The target was UPF0297 protein GX291_04550 from Bacillota, and the sequence used may be only one domain of it. The site, approached here by an antibody Fv, was a mostly helical surface with short loops, where tyrosines and small side chains lay alongside several basic residues.

Target sequence: MSENLNNTMKYDGFQEQELSMSEVIRIVYRALKERGYEPENQIVGYILSGDPTYITSHNDARKLVRQVERDDLLAAILKSYIENEKIAE

Starting Fv: VH: EVQLLESGGGLVQPGGSLRLSCAASGFTFDDYIDMWVRQAPGKGLEWVSSINSKNGRTFYADTVKGRFTISRDNSKNTLYLQMNSLRAEDTAVYYCARLVIDDSTIDGYWGQGTLVTVSS VL: QSALTQPASVSGSPGQSITISCTGTSSDVEGLQPVSWYQQHPGKAPKLMIYDIDIRPSGVSNRFSGSKSGNTASLTISGLQAEDEADYYCSSHRLPGSLVFGTGTKVTVL

Binder residues carry HC for the heavy chain or LC for the light chain, and residues without either label belong to the target. Numbering is sequential along each chain and follows no antibody scheme.

The site fell into three stretches. The first, from Arg35 to Gln42, faced the light chain. The second, from Gly45 to Ser57, was shared mainly by CDR-H2, CDR-H3 and CDR-L3. The third presented Arg62, Lys63, Arg66 and Arg70 to the heavy chain.

All structures and outcomes were computed, with a prediction model's interface score deciding each verdict in place of an assay. Each round began from the reference, meaning the best design so far, and was compared with it.

## Round 1: HC I101V

HC I101V, in CDR-H3, left the modelled interaction about as strong as before, and the starting design remained the reference. The isoleucine had rested against target Pro52 and Thr53. Valine kept both contacts and also met Arg62, which suggested that the position could spare one carbon.

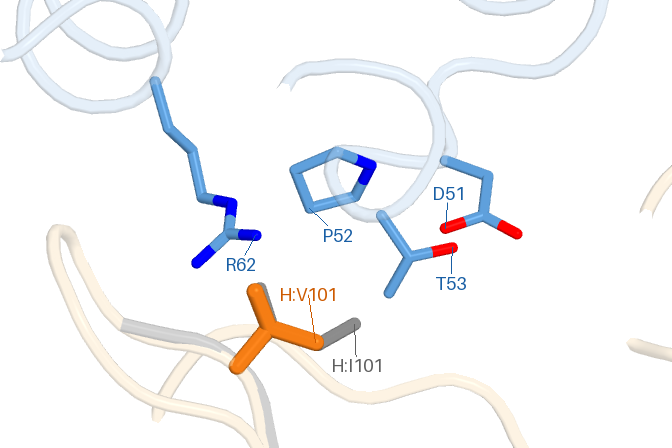
HC I101V is shown with the old side chain in gray, the new one in orange, and target Asp51, Pro52, Thr53 and Arg62 in blue. These views use one predicted model apiece and draw its polar contacts as dashes; the description keeps to bonds found in a majority of the models.

## Round 2: LC Q33N

The CDR-L1 mutation LC Q33N was about level with the reference by the score and was not kept. Glutamine had only grazed target Tyr37, Asn41, Gln42 and Tyr54. The shorter amide settled against Tyr37 and Gln42, but this closer fit brought no evident benefit.

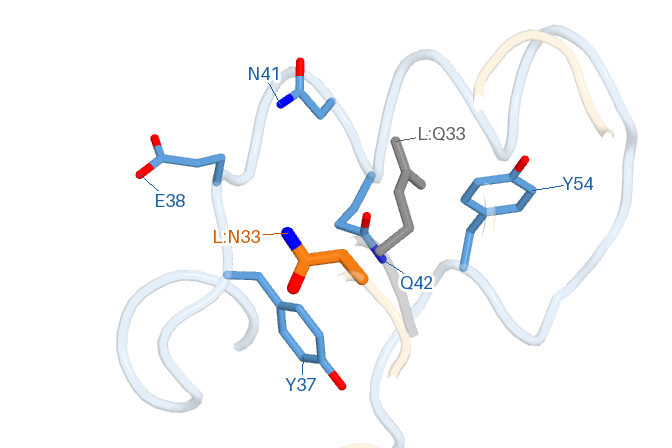
LC Q33N is shown with target Tyr37, Glu38, Asn41, Gln42 and Tyr54.

## Round 3: LC Q33V and P34L

Together, LC Q33V and LC P34L were expected to leave affinity essentially unchanged, so neither was carried forward. Valine replaced the glancing contacts of glutamine with packing against target Gln42 and Tyr54. Leucine lay on Thr53, whereas the proline had lain on Tyr54, and LC Glu30 gained packing with Asn41. The more hydrophobic loop seemed to redistribute its contacts without a net gain.

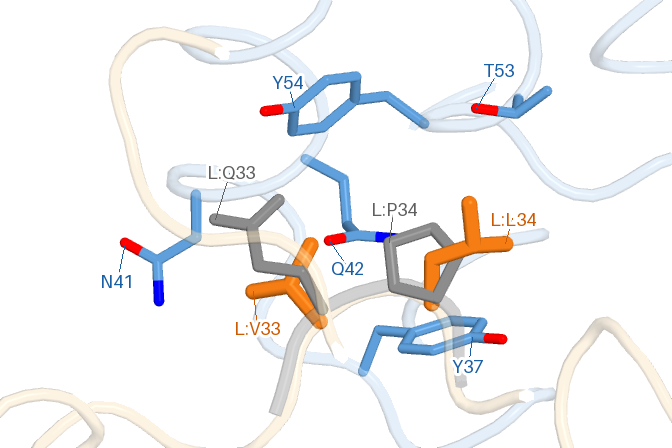
LC Q33V and P34L appear with target Tyr37, Asn41, Gln42, Thr53 and Tyr54.

## Round 4: HC D103L

With HC D103L in CDR-H3, the design was predicted to bind far more weakly, and the mutation was dropped. Aspartate had packed against target Lys63 and formed a salt bridge with Arg66. The leucine variant could not be placed reliably, so its contacts were unknown. A likely cause was the removal of a negative charge from a strongly basic patch.

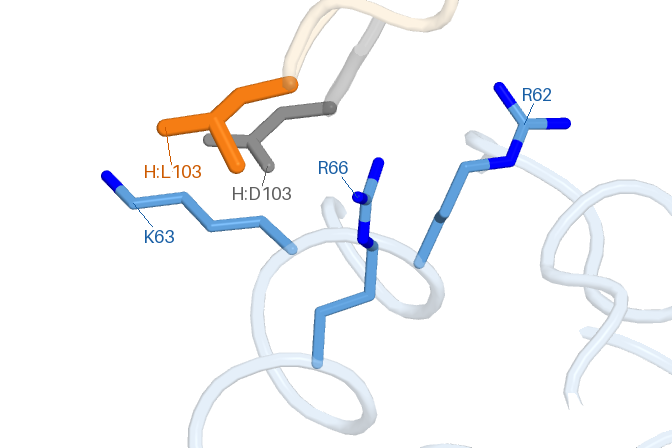
HC D103L is drawn with target Arg62, Lys63 and Arg66.

## Round 5: LC D54E and G97K

The pair LC D54E and LC G97K underperformed in silico and was discarded. In CDR-L2, glutamate preserved the salt bridge to target Arg35. In CDR-L3, lysine reached Leu48, where glycine had merely brushed Ser49 and Tyr54.

Hydrogen bonds disappeared elsewhere, from the HC Asp102 backbone to Arg62, from the LC Asp52 backbone to Arg35, and from LC His93 to Asp51. The longer side chains may have shifted the Fv on the site, though neither could be blamed separately.

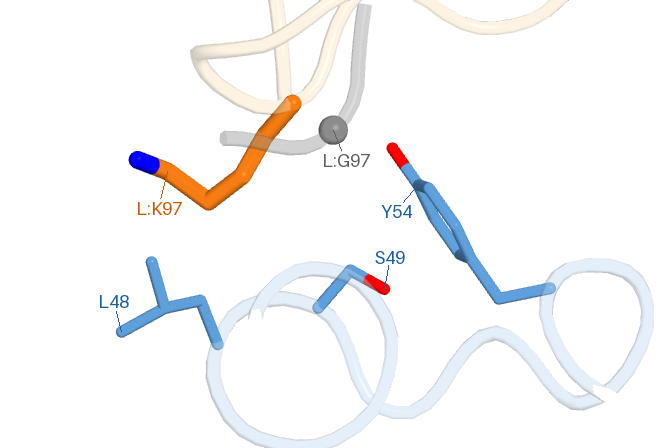
LC G97K is shown with target Leu48, Ser49 and Tyr54.

## Round 6: HC N52L and D102T

Combining HC N52L with HC D102T made the modelled interaction stronger, and this design became the reference. In CDR-H2, asparagine had hydrogen-bonded to the backbone of target Gly50. Leucine instead packed over Gly50 and Asp51, while HC Ile33 lost its packing against Asp51. In CDR-H3, threonine retained the bond to Arg62, which came from the binder's backbone and needed no acidic side chain.

Glycine leaves the main chain exposed, so target Gly50 plausibly offered a surface that leucine could cover. The gain nevertheless belonged to the pair, since neither mutation was tested alone.

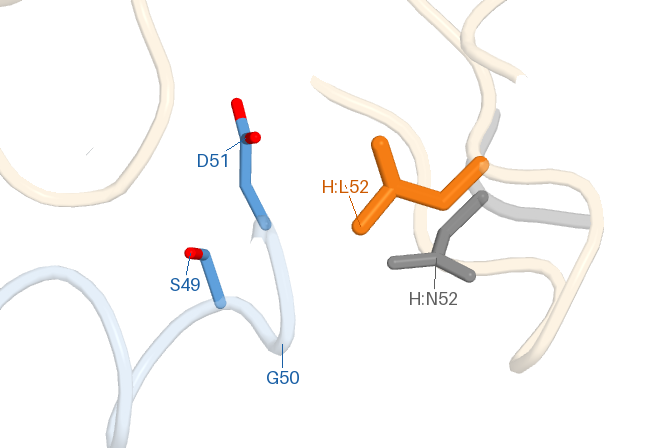
HC N52L appears with target Ser49, Gly50 and Asp51.

## Round 7: HC S104T

HC S104T made no appreciable difference in silico, and serine stayed. Both side chains only skimmed target Ser57 and Arg62 from CDR-H3, so the extra methyl group apparently had little to engage.

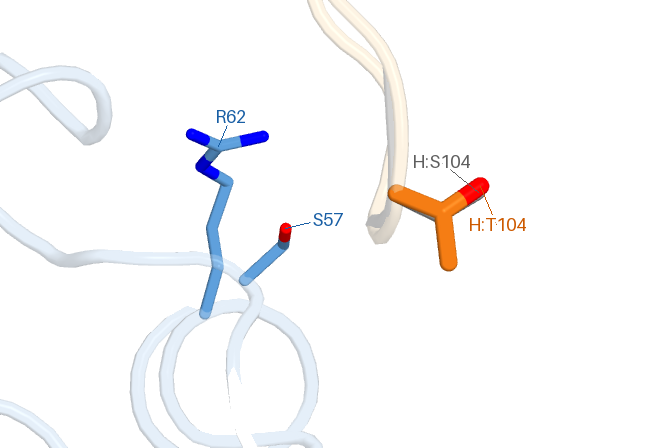
HC S104T is drawn with target Ser57 and Arg62.

## Round 8: LC L95F

Predicted affinity held steady with LC L95F in CDR-L3, leaving the reference as it was. Leucine had contacted target Val44 and Tyr54, while phenylalanine lay against Val44 and Leu48. The hydrogen bonds from LC His93 to Asp51 and from the LC Arg94 backbone to Tyr54 were lost. The ring's new packing may have roughly offset those losses.

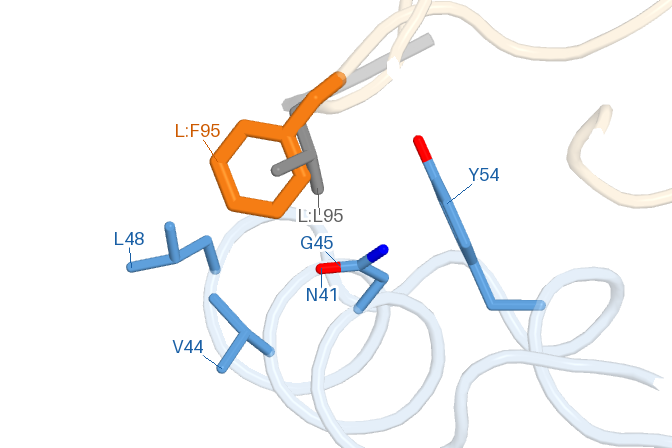
LC L95F is shown with target Asn41, Val44, Gly45, Leu48 and Tyr54.

## Round 9: HC L52Q and N55Q

HC L52Q with HC N55Q was inferior by the score, and both were set aside. HC Gln52 exchanged leucine's packing over target Gly50 and Asp51 for a hydrogen bond to the Ser49 backbone. HC Asn55 had previously bonded to that backbone, but the longer glutamine turned to Arg70. HC Ile33 regained its contact with Asp51.

Hydrogen bonds at an interface compete with water, so the new ones may not have repaid the lost nonpolar packing. The share of each mutation was unresolved.

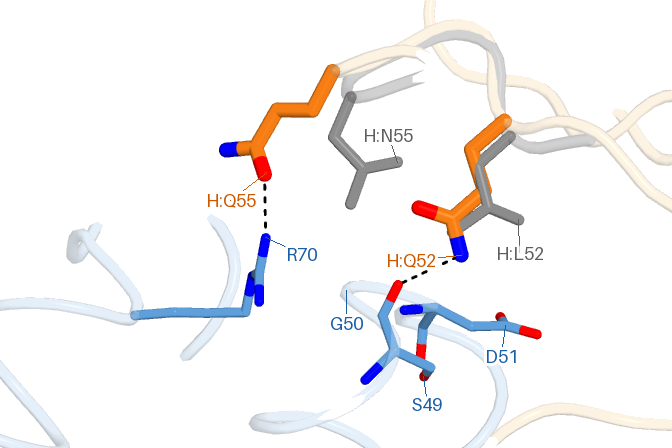
HC L52Q and N55Q appear with target Ser49, Gly50, Asp51 and Arg70.

## Round 10: HC D103W

HC D103W was expected to reduce affinity and was not adopted. Tryptophan still leaned on target Lys63, but the salt bridge to Arg66 was gone, and the positively charged HC Lys54 now sat close to that arginine. Taken with the larger setback from leucine, this suggested that hydrophobic bulk could not replace the charge of aspartate.

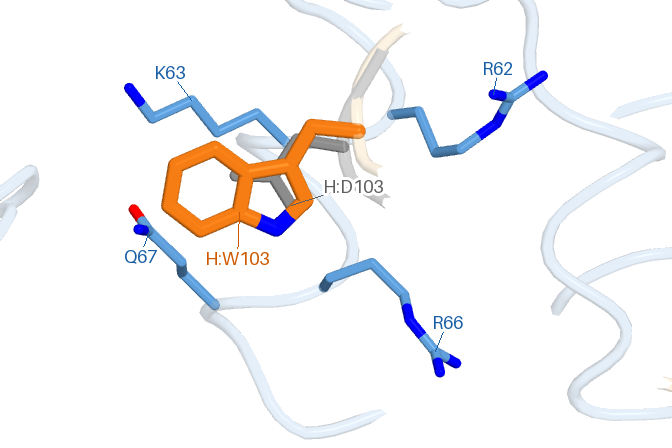
HC D103W is drawn with target Arg62, Lys63, Arg66 and Gln67.

## Round 11: HC I101L

The modelled interaction got weaker with HC I101L, so isoleucine was retained. Both isomers packed against target Pro52 and Thr53, and the contacts did not explain the difference. Because valine had been tolerated, one possible reading was a preference for branching at the beta carbon, which leucine lacks.

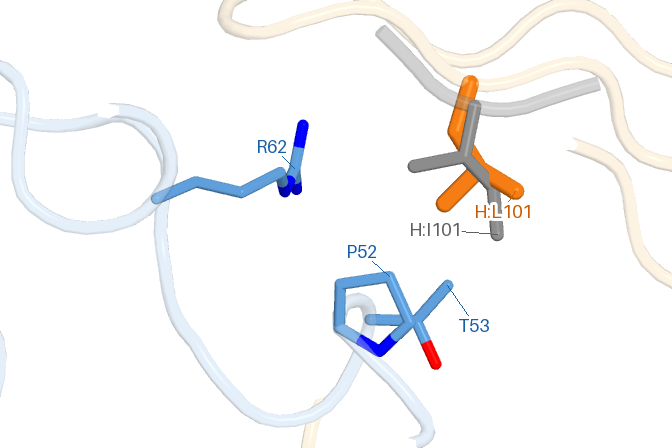
HC I101L is shown with target Pro52, Thr53 and Arg62.

## Round 12: LC D52T

The variant carrying LC D52T in CDR-L2 was predicted to bind more weakly and went no further. Aspartate had hydrogen-bonded to target Tyr37 and Thr56, packed against Thr56, and bonded to Arg35 through its own backbone. Threonine kept only a faint contact with Tyr37.

LC Tyr51 gained packing and a hydrogen bond with Thr53, and LC Leu95 reached Gly45, but these did not compensate. A carboxylate can accept bonds from two hydroxyl groups at once, which probably suited this spot.

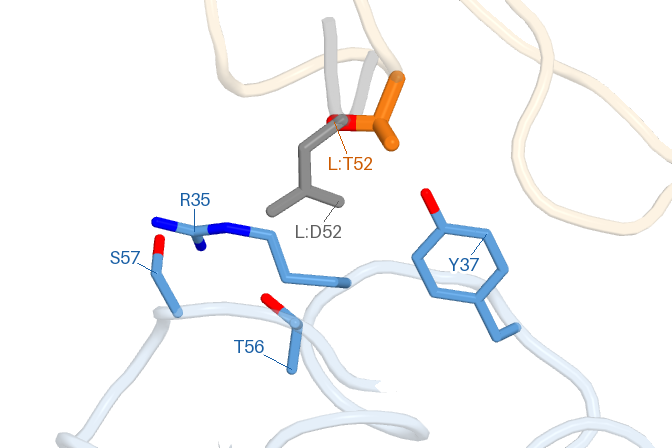
LC D52T appears with target Arg35, Tyr37, Thr56 and Ser57.

## Round 13: LC P96V

LC P96V, in CDR-L3, outperformed the reference in silico and took its place. Valine rested on target Leu48 as proline had, and the new contacts arose elsewhere. LC Gln33 packed against Glu38 and hydrogen-bonded to its backbone, while LC Val35 met Tyr37. Removing the proline ring may have let the light chain settle differently while keeping a nonpolar partner for Leu48.

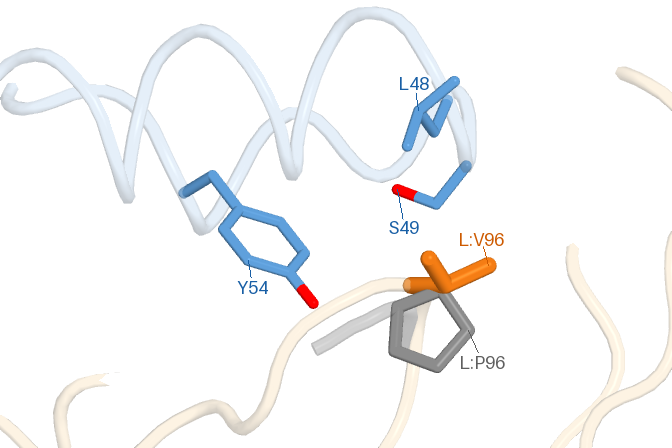
LC P96V is drawn with target Leu48, Ser49 and Tyr54.

## Round 14: HC I33Y and L52V

Introducing HC I33Y and HC L52V weakened the modelled interaction, and the reference stood. In CDR-H1, tyrosine packed against target Asp51, where isoleucine had made only slight contact with Asp51 and Thr53. Valine kept leucine's contact with Asp51 but no longer covered Gly50. LC Gln33 also lost its contacts with Glu38 and a hydrogen bond to Gln42.

Uncovering Gly50 echoed round 9, although the bulky tyrosine or the light-chain losses could equally have been responsible.

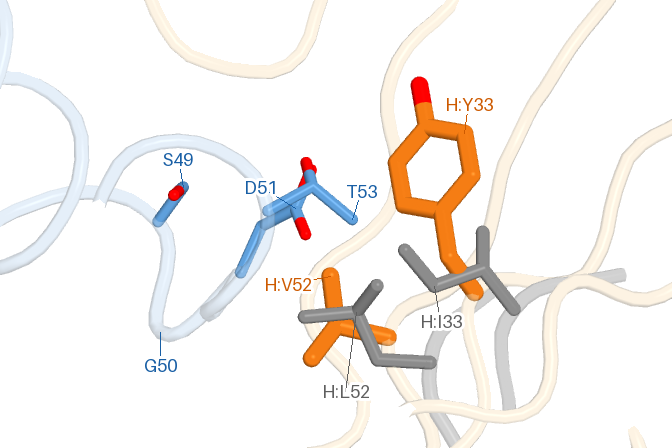
HC L52V and I33Y are shown with target Ser49, Gly50, Asp51 and Thr53.

## Round 15: LC S98G

LC S98G, in CDR-L3, was expected to enhance affinity and entered the reference. Serine and glycine alike scarcely reached target Tyr54, so direct contact did not account for the gain. Elsewhere, LC Pro34 gained packing with Tyr54 and LC Leu95 with Asn41. Packing was lost between LC Val35 and Tyr37 and between LC Ile53 and Arg35, as was a hydrogen bond from LC Asp52 to the Ser57 backbone. Glycine's backbone freedom may have allowed a more favorable loop shape.

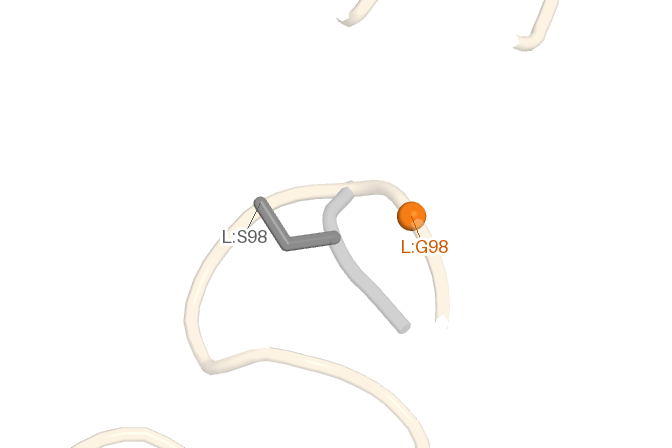
LC S98G is shown with no target residue near enough to be drawn.

## The resulting design

The best design carried HC N52L, HC D102T, LC P96V and LC S98G. It was predicted to bind far more tightly than the starting Fv, and its interface was modelled with confidence.

Final Fv: VH: EVQLLESGGGLVQPGGSLRLSCAASGFTFDDYIDMWVRQAPGKGLEWVSSILSKNGRTFYADTVKGRFTISRDNSKNTLYLQMNSLRAEDTAVYYCARLVITDSTIDGYWGQGTLVTVSS VL: QSALTQPASVSGSPGQSITISCTGTSSDVEGLQPVSWYQQHPGKAPKLMIYDIDIRPSGVSNRFSGSKSGNTASLTISGLQAEDEADYYCSSHRLVGGLVFGTGTKVTVL

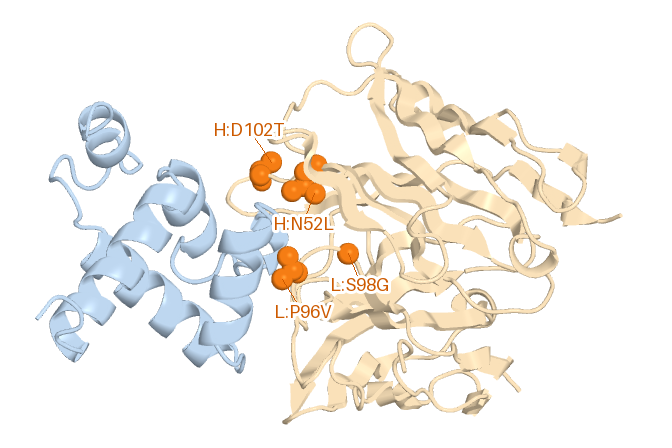
The whole final complex is shown with the target in pale blue, the binder in pale orange, and side chains that differ from the start as orange spheres.

## What the predictions favored

The predictions most clearly favored keeping two aspartates: HC Asp103 against target Lys63 and Arg66, and LC Asp52 against Tyr37 and Thr56. Salt bridges from HC Asp31 to Arg66 and from LC Asp54 to Arg35 also persisted, though removing those charges was never tested.

Along the middle stretch, they favored aliphatic side chains of particular shapes. These were isoleucine or valine at HC 101 against Pro52 and Thr53, valine at LC 96 against Leu48 and Ser49, and leucine at HC 52 over Gly50 and Asp51, the last supported only in combination with HC Thr102. Around them, HC Asn55 and HC Arg57 bonded to the target backbone, and CDR-L3 held Tyr54 through packing and backbone hydrogen bonds. Glycine was preferred to serine at LC 98, while the changes tried at HC 104 and LC 33, 34 and 95 made little difference.

The predictions argued against hydrophobic replacements for HC Asp103, threonine at LC 52 and leucine at HC 101. They also disfavored, as pairs, LC D54E with G97K and both combinations that gave up HC Leu52.